Client: My target is an ArsR family transcriptional regulator from Ferrovibrio: MSSFDQTIAEHRRLAILRVLTKAPGHSANCSLLTDATNHLGVAGTRDQVRGDMRWLSDQGLVTLEELRHLLVARITQAGVDVAGGLSRRDGVKKPSPADSL

My starting nanobody, numbered sequentially like the target, is: EVQLVESGGGLVQPGGSLRLSCTASGMVSRILEMGWYRQAPGNQRELAATITLFGYPTYADSVKGRFTISRDKNTVYLQMNSLKPEDTAVYYCHLEKEERVDLVVNYWGQGTQVTVSS

In silico complex, binder last:
């Protein structure tokens, strides 16, 4: 994986976590996550998103379930903390603090 | 930058209805959530209703069943039915968006007064 590809993957992982915090039940399938993260400007194929979902699960940031060939992730509290910048995980882009403007 | 323009507030009798609207303009891509918060005099600003990029609403317990939030592109609406005096407050439009994937920003409107009084 190129340095540029690793950088994109780190951003995509943060985007996945953030999208999950906004989803009903804090969960979403890989198809929805792919659409949502691309809508937010972070490039990724479905296979790349599935890879990131598995990576995030290995880190304890999401839990996974497979339903009818769709990978489904649910964010854990550890994942919420990383997405909000309360804790740091190498391999996930560090979020900037939210501002009120 | 984003500007939020609210409308629809006013004076209404108990049991009445109002419909608030808020239109976001400027750099309005990548919206994560829009909604309405309210603040009565002497109180902290509190959530009334929000709606996510998925179209999924969240309501304060005090307004469930009476208020309905909806969104059409860059405009969010709050239909407020069966209004009570305790709903009297300044209602602020809120927008949460990503400026970059690693930077979330929040925008607030100037507020619109809702007064429920006989």
């Amino acid at each position: 994986m190129s340095s540029f590809d690793q950088t994109i993957a780190e951003h995509r992982r943060l985007a996945i976590l953030r999208v999950l915090t906004k989803a009903p039940g804090h969960s979403a399938n890989c198809s929805l996550l792919t659409d949502a993260t691309n809508h937010l400007g972070v490039a990724g194929t479905r296979d790349q998103v599935r890879g990131d979902m598995r990576w995030l699960s290995d880190q304890g940031l999401v839990t996974l379930e497979e339903l009818r060939h769709l990978l489904v992730a649910r964010i854990t509290q550890a994942g919420v903390d990383v997405a909000g910048g309360l804790s740091r995980r190498d391999g996930v882009k560090k979020p900037s603090p939210a501002d009120s403007l | 930058e984003v500007q939020l323009v609210e409308s629809g507030g006013g004076l209404v009798q108990p049991g009445g209805s109002l419909r608030l609207s808020c239109t976001a303009s400027g750099m309005v891509s990548r919206i994560l959530e829009m909604g309405w918060y309210r603040q009565a005099p002497g109180n902290q600003r509190e959530l009334a209703a929000t709606i996510t990029l998925f179209g999924y609403p969240t309501y304060a317990d005090s307004v469930k069943g009476r208020f309905t939030i909806s969104r059409d592109k860059n405009t969010v609406y709050l239909q407020m039915n069966s209004l009570k005096p305790e709903d009297t407050a300044v209602y602020y439009c809120h927008l949460e968006k990503e400026e970059r994937v690693d930077l979330v920003v929040n925008y607030w409107g100037q507020g619109t007064q809702v007064t429920v009084s006989s």

Consultant: All structures and binding changes here are computed predictions, not laboratory measurements.

Client: In the first trial, is predicted binding lower or higher after F54P and Y56M?

Consultant: Lower, so the starting design remains the baseline. In its CDR2 loop, Phe54 rests against the target's Val19, Lys22, Ala23 and Leu32, and Tyr56 against target Pro24. The variant cannot be placed reliably. Proline removes a broad ring and constrains the backbone, which may contribute.

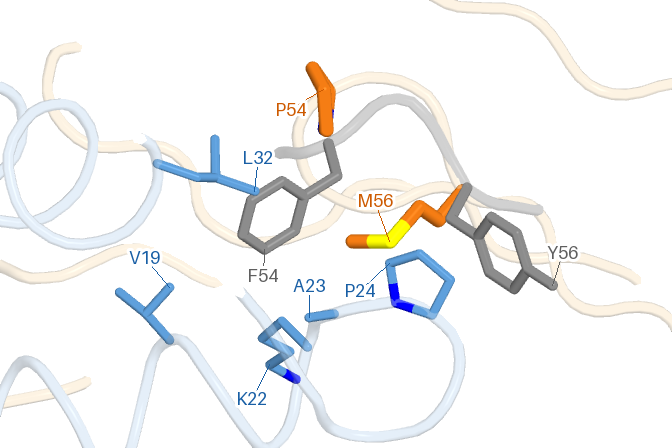
F54P and Y56M are overlaid on the earlier pose near target Val19, Lys22 and Pro24, with old side chains gray, new ones orange and target residues blue. These views use one predicted model apiece and draw its polar contacts as dashes; the text follows the consensus of the predictions, so the two can differ.

Client: If we swap in R100L and D102F, does the binder hold on any differently?

Consultant: Yes, its predicted hold weakens, and the baseline stays. In CDR3, Arg100 only grazes target Ser96, while Asp102 hydrogen-bonds to Ser96 and touches target Lys93. No dependable pose emerges for the variant, but two hydrophobic replacements may suit these polar neighbors poorly.

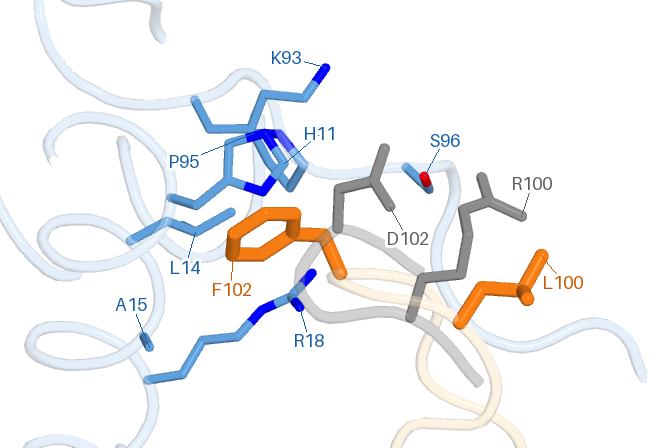
R100L and D102F are shown near target Lys93, Pro95 and Ser96.

Client: Is a variant with E98Y, V101S, V105T and Y107H worth synthesizing for tighter binding?

Consultant: Likely yes: predicted binding is far better, and it becomes the baseline. The binder's Glu98 forms a salt bridge with target Arg18, whereas Tyr98 packs against the target's Ala15, Arg18, Leu40 and Val42. Covering that largely hydrophobic patch may outweigh the lost charge pair, though no replacement is tested alone.

Binder Ser101 hydrogen-bonds to target His11 but gives up valine's contacts with target Val42 and Arg18. Binder positions 105 and 107 let go of target Leu101, which the binder's His94 and Trp108 now touch.

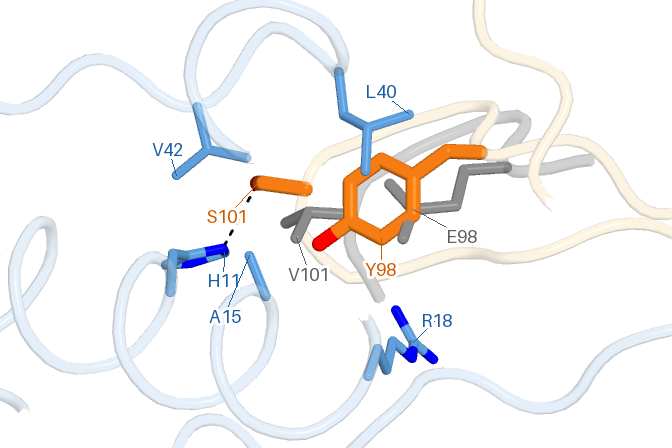
E98Y and V101S are shown with target His11, Ala15, Arg18, Leu40 and Val42.

Client: What is the expected binding outcome of T52S with S101V?

Consultant: Binding is predicted to improve, and both carry forward into the baseline. Binder Ser52 keeps threonine's packing on target Lys22 and its hydrogen bond to that backbone. Binder Val101 hydrogen-bonds to target His11 through its own backbone and reaches target Val42 again. Binder Leu53 also picks up target Leu40. The added nonpolar contact may explain the gain.

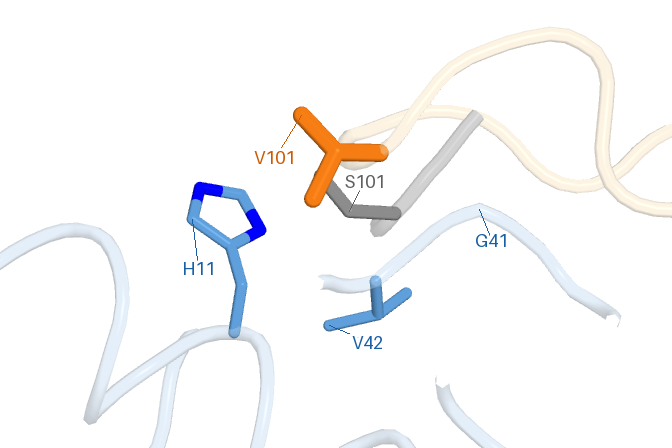
S101V is shown beside target His11, Gly41 and Val42.

Client: Is predicted binding lower or higher after L32K and V101A?

Consultant: Much lower, so we keep the baseline. There, the binder's Leu32 in CDR1 lies against target Leu40, and its Val101 against target His11 and Val42. The variant has no trustworthy pose. Plausibly, lysine brings charge to a hydrophobic contact, while alanine is too short to preserve the packing.

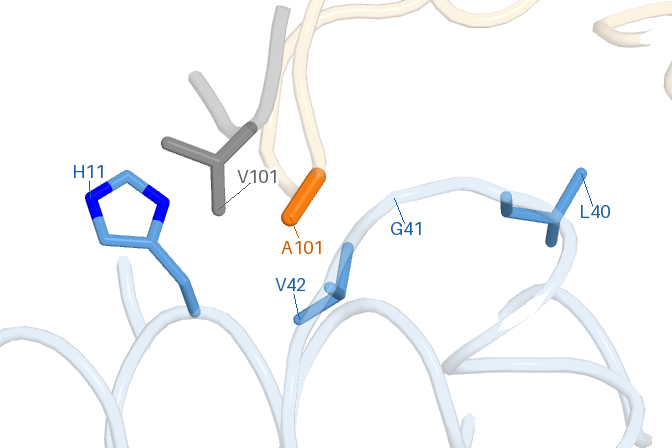
V101A is overlaid on the earlier pose near target His11 and Val42.

Client: If we swap in Y56H and T105V, does the binder hold on any differently?

Consultant: Yes, it is predicted to hold on better, and this becomes the baseline. Binder Tyr56 touches target Ala23 and Pro24, while His56 keeps only Pro24. Neither threonine nor valine at binder position 105 makes a steady target contact. The contacts do not explain this gain.

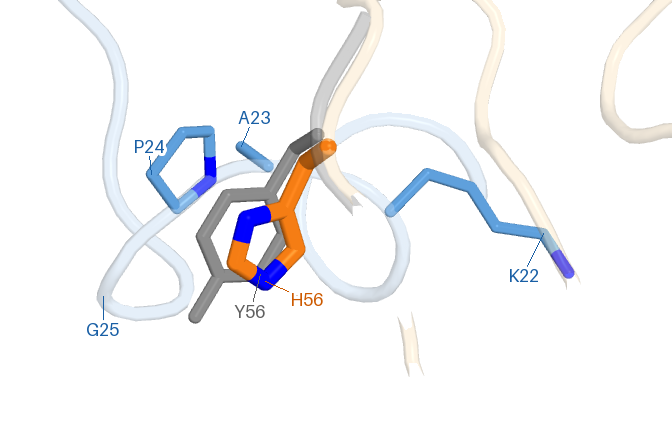
Y56H is shown beside target Ala23 and Pro24.

Client: Is the variant with R30T and L53I worth synthesizing?

Consultant: No, it is predicted to bind far worse, and the baseline stands. Binder Arg30 lies along target Leu40 and Gly41, and binder Leu53 spans target Lys22 and Leu40. The variant's placement is uncertain. Threonine's shorter reach or isoleucine's branching near the backbone could disturb the fit around Leu40.

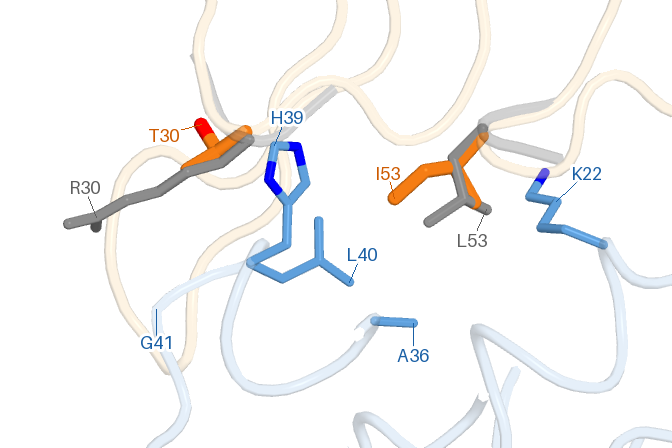
R30T and L53I are shown near target Lys22, Leu40 and Gly41.

Client: What is the expected outcome of I31F, H56F, H94R and V101Q?

Consultant: Binding is expected to diminish, so none is kept. Where binder Ile31 only brushes target Leu40, Phe31 makes a backbone hydrogen bond to target His39. The binder's Phe56 and Arg94 keep their predecessors' contacts with target Pro24 and Leu101, respectively. Binder Gln101 still touches target His11 and Val42 but loses the hydrogen bond to His11. The binder's Leu53, Phe54 and Tyr98 each shed a hydrophobic contact, suggesting a looser overall fit.

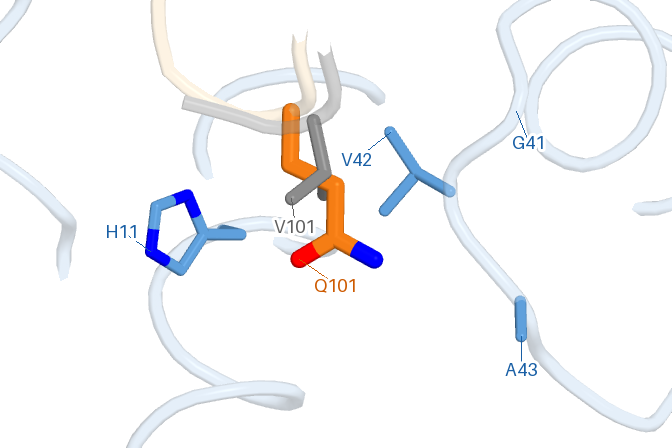
V101Q is shown beside target His11 and Val42.

Client: Is predicted binding lower or higher after R30F, I31V, V105F and N106T?

Consultant: Much lower, and the baseline is unchanged. Binder positions 31 and 105 have little or no target contact. However, Arg30 covers target Leu40 and Gly41, and Asn106 hydrogen-bonds to the backbone of target Asp99 and Ser100. Replacing those two is the more obvious risk, but without a reliable pose that remains an inference.

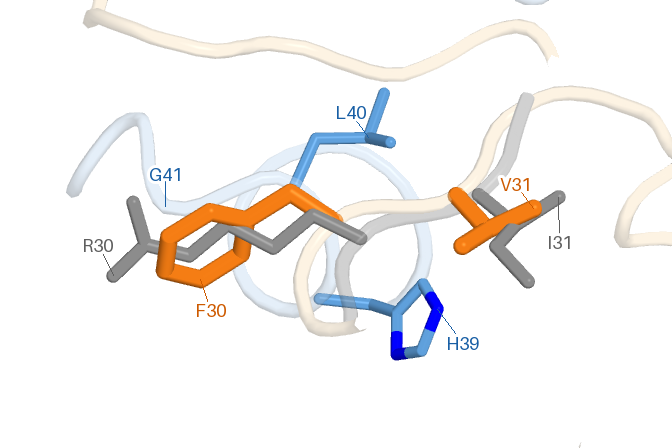
R30F and I31V are shown near target His39, Leu40 and Gly41.

Client: If we swap in R30K, E33R, L103E and V104L, does the binder hold on any differently?

Consultant: Yes, its predicted hold is far weaker, with no settled pose, so the baseline stays. Binder Glu33 forms a salt bridge with target Lys22, and arginine would put like charges together. Binder Glu103 could likewise repel target Asp99, which Leu103 skims. The other replacements alter Arg30, beside target Leu40, and Val104, against target Arg18. Repulsion is a plausible cause, but it is not isolated.

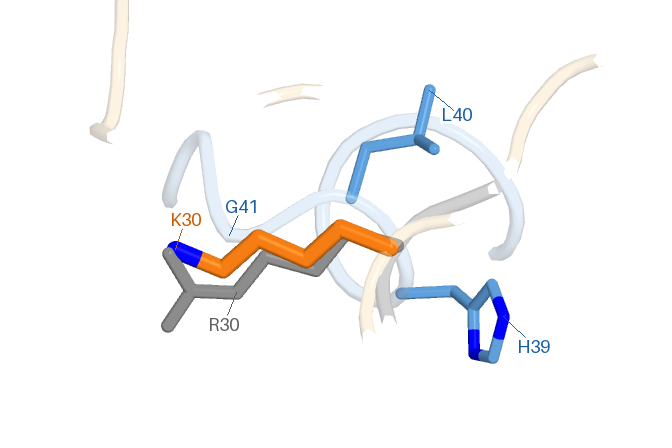
R30K is overlaid on the earlier pose near target Leu40 and Gly41.

Client: Is the variant with F54I and V101L worth synthesizing?

Consultant: Probably not: predicted binding is essentially unchanged, and we keep the baseline. Binder Phe54 touches the target's Val19, Lys22, Ala23, Leu32 and Ala36, while Ile54 retains only Ala23 and Leu32. Binder Leu101 preserves valine's packing on target His11 and Val42, and its backbone hydrogen bond. Either both hydrophobic substitutes are tolerated or their effects offset each other.

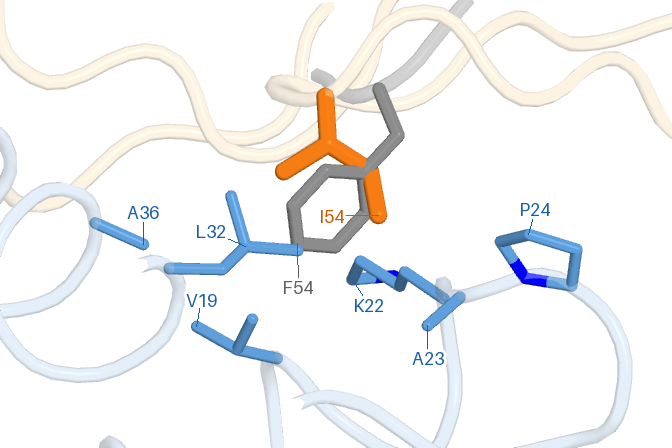
F54I is shown with target Val19, Lys22, Ala23, Leu32 and Ala36.

Client: What is the expected outcome of L53N, F54Y, Y98K and N106Q?

Consultant: Much weaker binding is predicted, so the baseline stands. The variant cannot be positioned with confidence. The binder's Leu53 and Phe54 cover largely nonpolar surface, where the replacements add polar groups. Binder Tyr98 hydrogen-bonds to target Arg18, which lysine might repel, and glutamine may misalign the backbone bonds made by binder Asn106. Any of these could contribute.

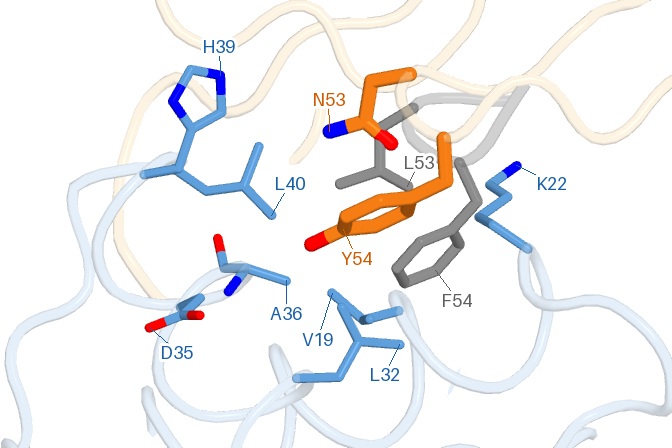
L53N and F54Y are overlaid on the earlier pose near target Val19, Lys22, Leu32 and Leu40.

Client: Is predicted binding lower or higher after V101I and D102Y?

Consultant: Lower, and neither is kept. Binder Ile101 still packs on target His11 and Val42 but lacks valine's backbone hydrogen bond to His11. Binder Tyr102 now leans on His11, which Asp102 hardly reaches. The extra bulk may shift the loop.

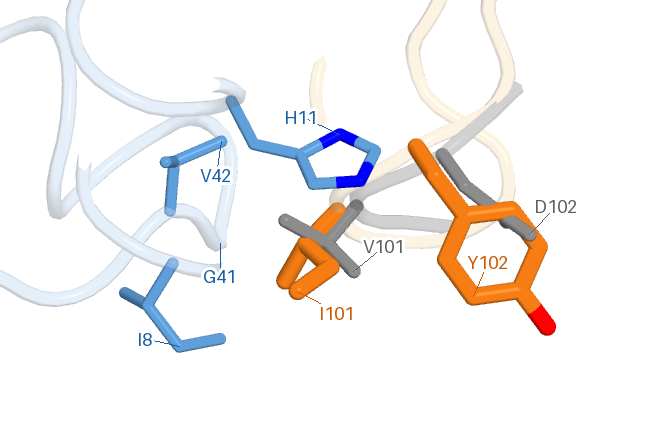
V101I and D102Y are shown near target Ile8, His11 and Val42.

Client: If we swap in S52N and F54L, does the binder hold on any differently?

Consultant: Yes, it is predicted to lose much of its hold, so the baseline stays. Binder Asn52 keeps serine's contacts with target Lys22, but Leu54 loses phenylalanine's contacts with target Lys22 and Ala36. Binder Val101 also loses its hydrogen bond to target His11. Since isoleucine at 54 touches even less without a predicted penalty, losing the ring seems an incomplete explanation. Asparagine may fit position 52 poorly.

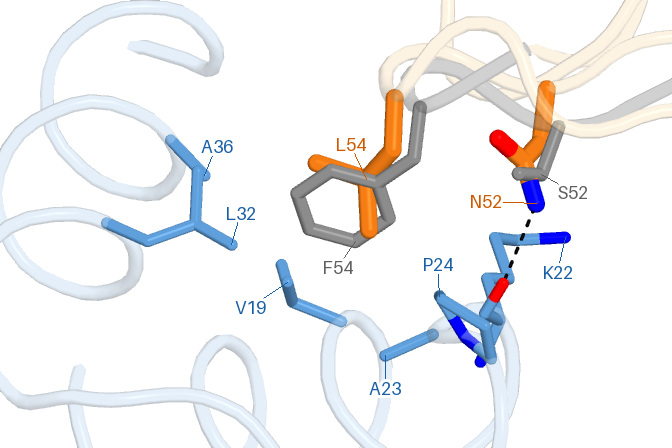
S52N and F54L are shown near target Val19, Lys22, Ala23 and Leu32.

Client: Is the variant with D102Y and V105S worth synthesizing?

Consultant: No, it is predicted to bind worse, and the baseline holds. Binder position 105 has no steady target contact either way. Unlike aspartate, binder Tyr102 packs on the target's Ile8, His11 and Val42, while binder Val101 loses both His11 and Val42. Tyrosine appears to displace its neighbor, so its new contacts come at a price.

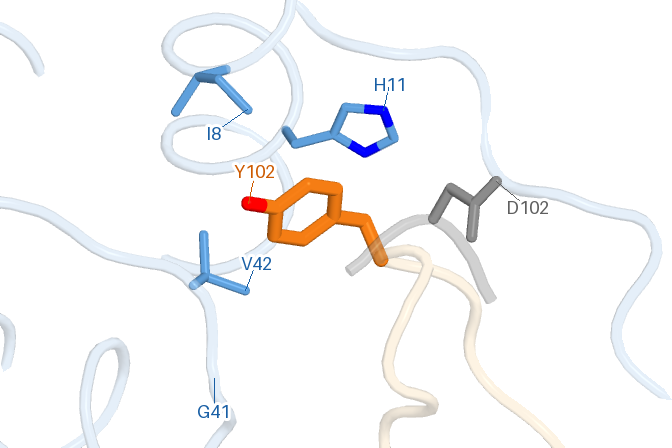
D102Y is shown with target Ile8, His11 and Val42.

Client: What is the expected outcome of S52N, Y98L, D102N and H107Y?

Consultant: Binding is expected to diminish greatly, so none carries forward. Binder Asn52 keeps the hydrogen bond to target Lys22 but loses the packing. Binder Leu98 still touches target Arg18 and Leu40, but lacks tyrosine's hydrogen bond to Arg18 and its reach to target Val42. Binder Asn102 gains hydrogen bonds to target Lys94 and Ser96, apparently too little to compensate. Binder position 107 remains without steady contact.

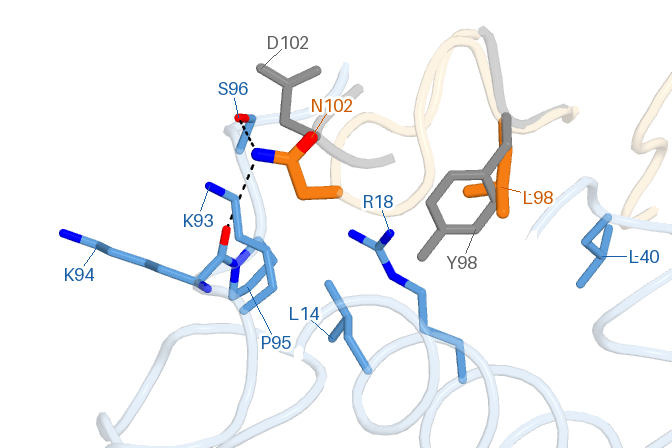
Y98L and D102N are shown near target Arg18, Leu40, Lys94 and Ser96, with the old binder overlaid on the new pose.

Client: Is predicted binding lower or higher after S52W and F54I?

Consultant: Much lower, and the baseline stays. The variant has no credible pose. Binder Ser52 sits against target Lys22, beside the patch that Phe54 covers. Because F54I appears tolerated alongside V101L, crowding by tryptophan is the likelier cause.

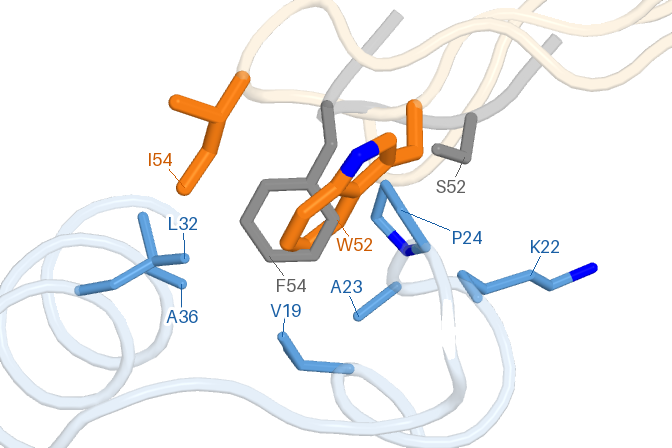
S52W and F54I are shown near target Val19, Lys22, Ala23 and Pro24.

Client: Which design comes out best overall?

Consultant: The baseline from the sixth trial, which differs from the start by T52S, Y56H, E98Y and Y107H. Its predicted binding is far better than the starting design's, and its interface is modelled with confidence.

Its sequence is: EVQLVESGGGLVQPGGSLRLSCTASGMVSRILEMGWYRQAPGNQRELAATISLFGHPTYADSVKGRFTISRDKNTVYLQMNSLKPEDTAVYYCHLEKYERVDLVVNHWGQGTQVTVSS

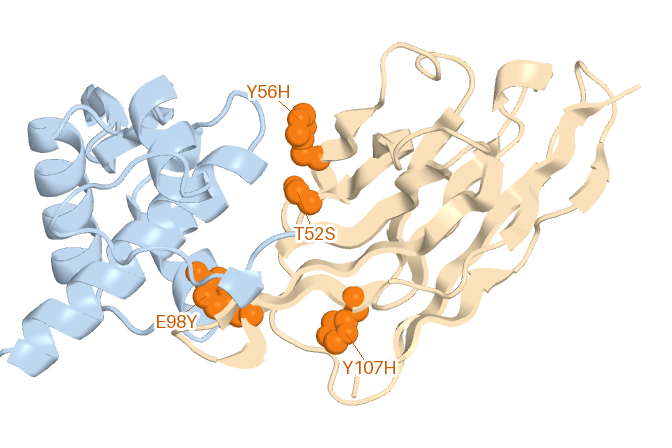
The final complex is shown with the target pale blue, the binder pale orange and side chains that differ from the start as orange spheres.

Client: What does this target want from a binder?

Consultant: The predictions favor hydrophobic cover with a few well-placed polar partners, though every trial combines replacements, so individual preferences are inferred. Around target Lys22, they favor the binder's acidic Glu33 and Glu96, a small hydroxyl side chain at 52, and a hydrophobic one at 54 reaching target Ala23 and Leu32. Binder His56 sits against target Pro24.

Around target Leu40, they favor the binder's long Arg30 and nonpolar Leu32 and Leu53, with Tyr98 spanning target Arg18, Leu40 and Val42. Valine or leucine at binder position 101 suits target His11 and Val42, ideally keeping the backbone hydrogen bond. The binder's Val104 and Asn106 hold the target's tail around Asp99.

They disfavor positive charges facing target Lys22 or Arg18, polar replacements on the hydrophobic patches, larger side chains at binder position 52, and aromatic rings at binder position 102.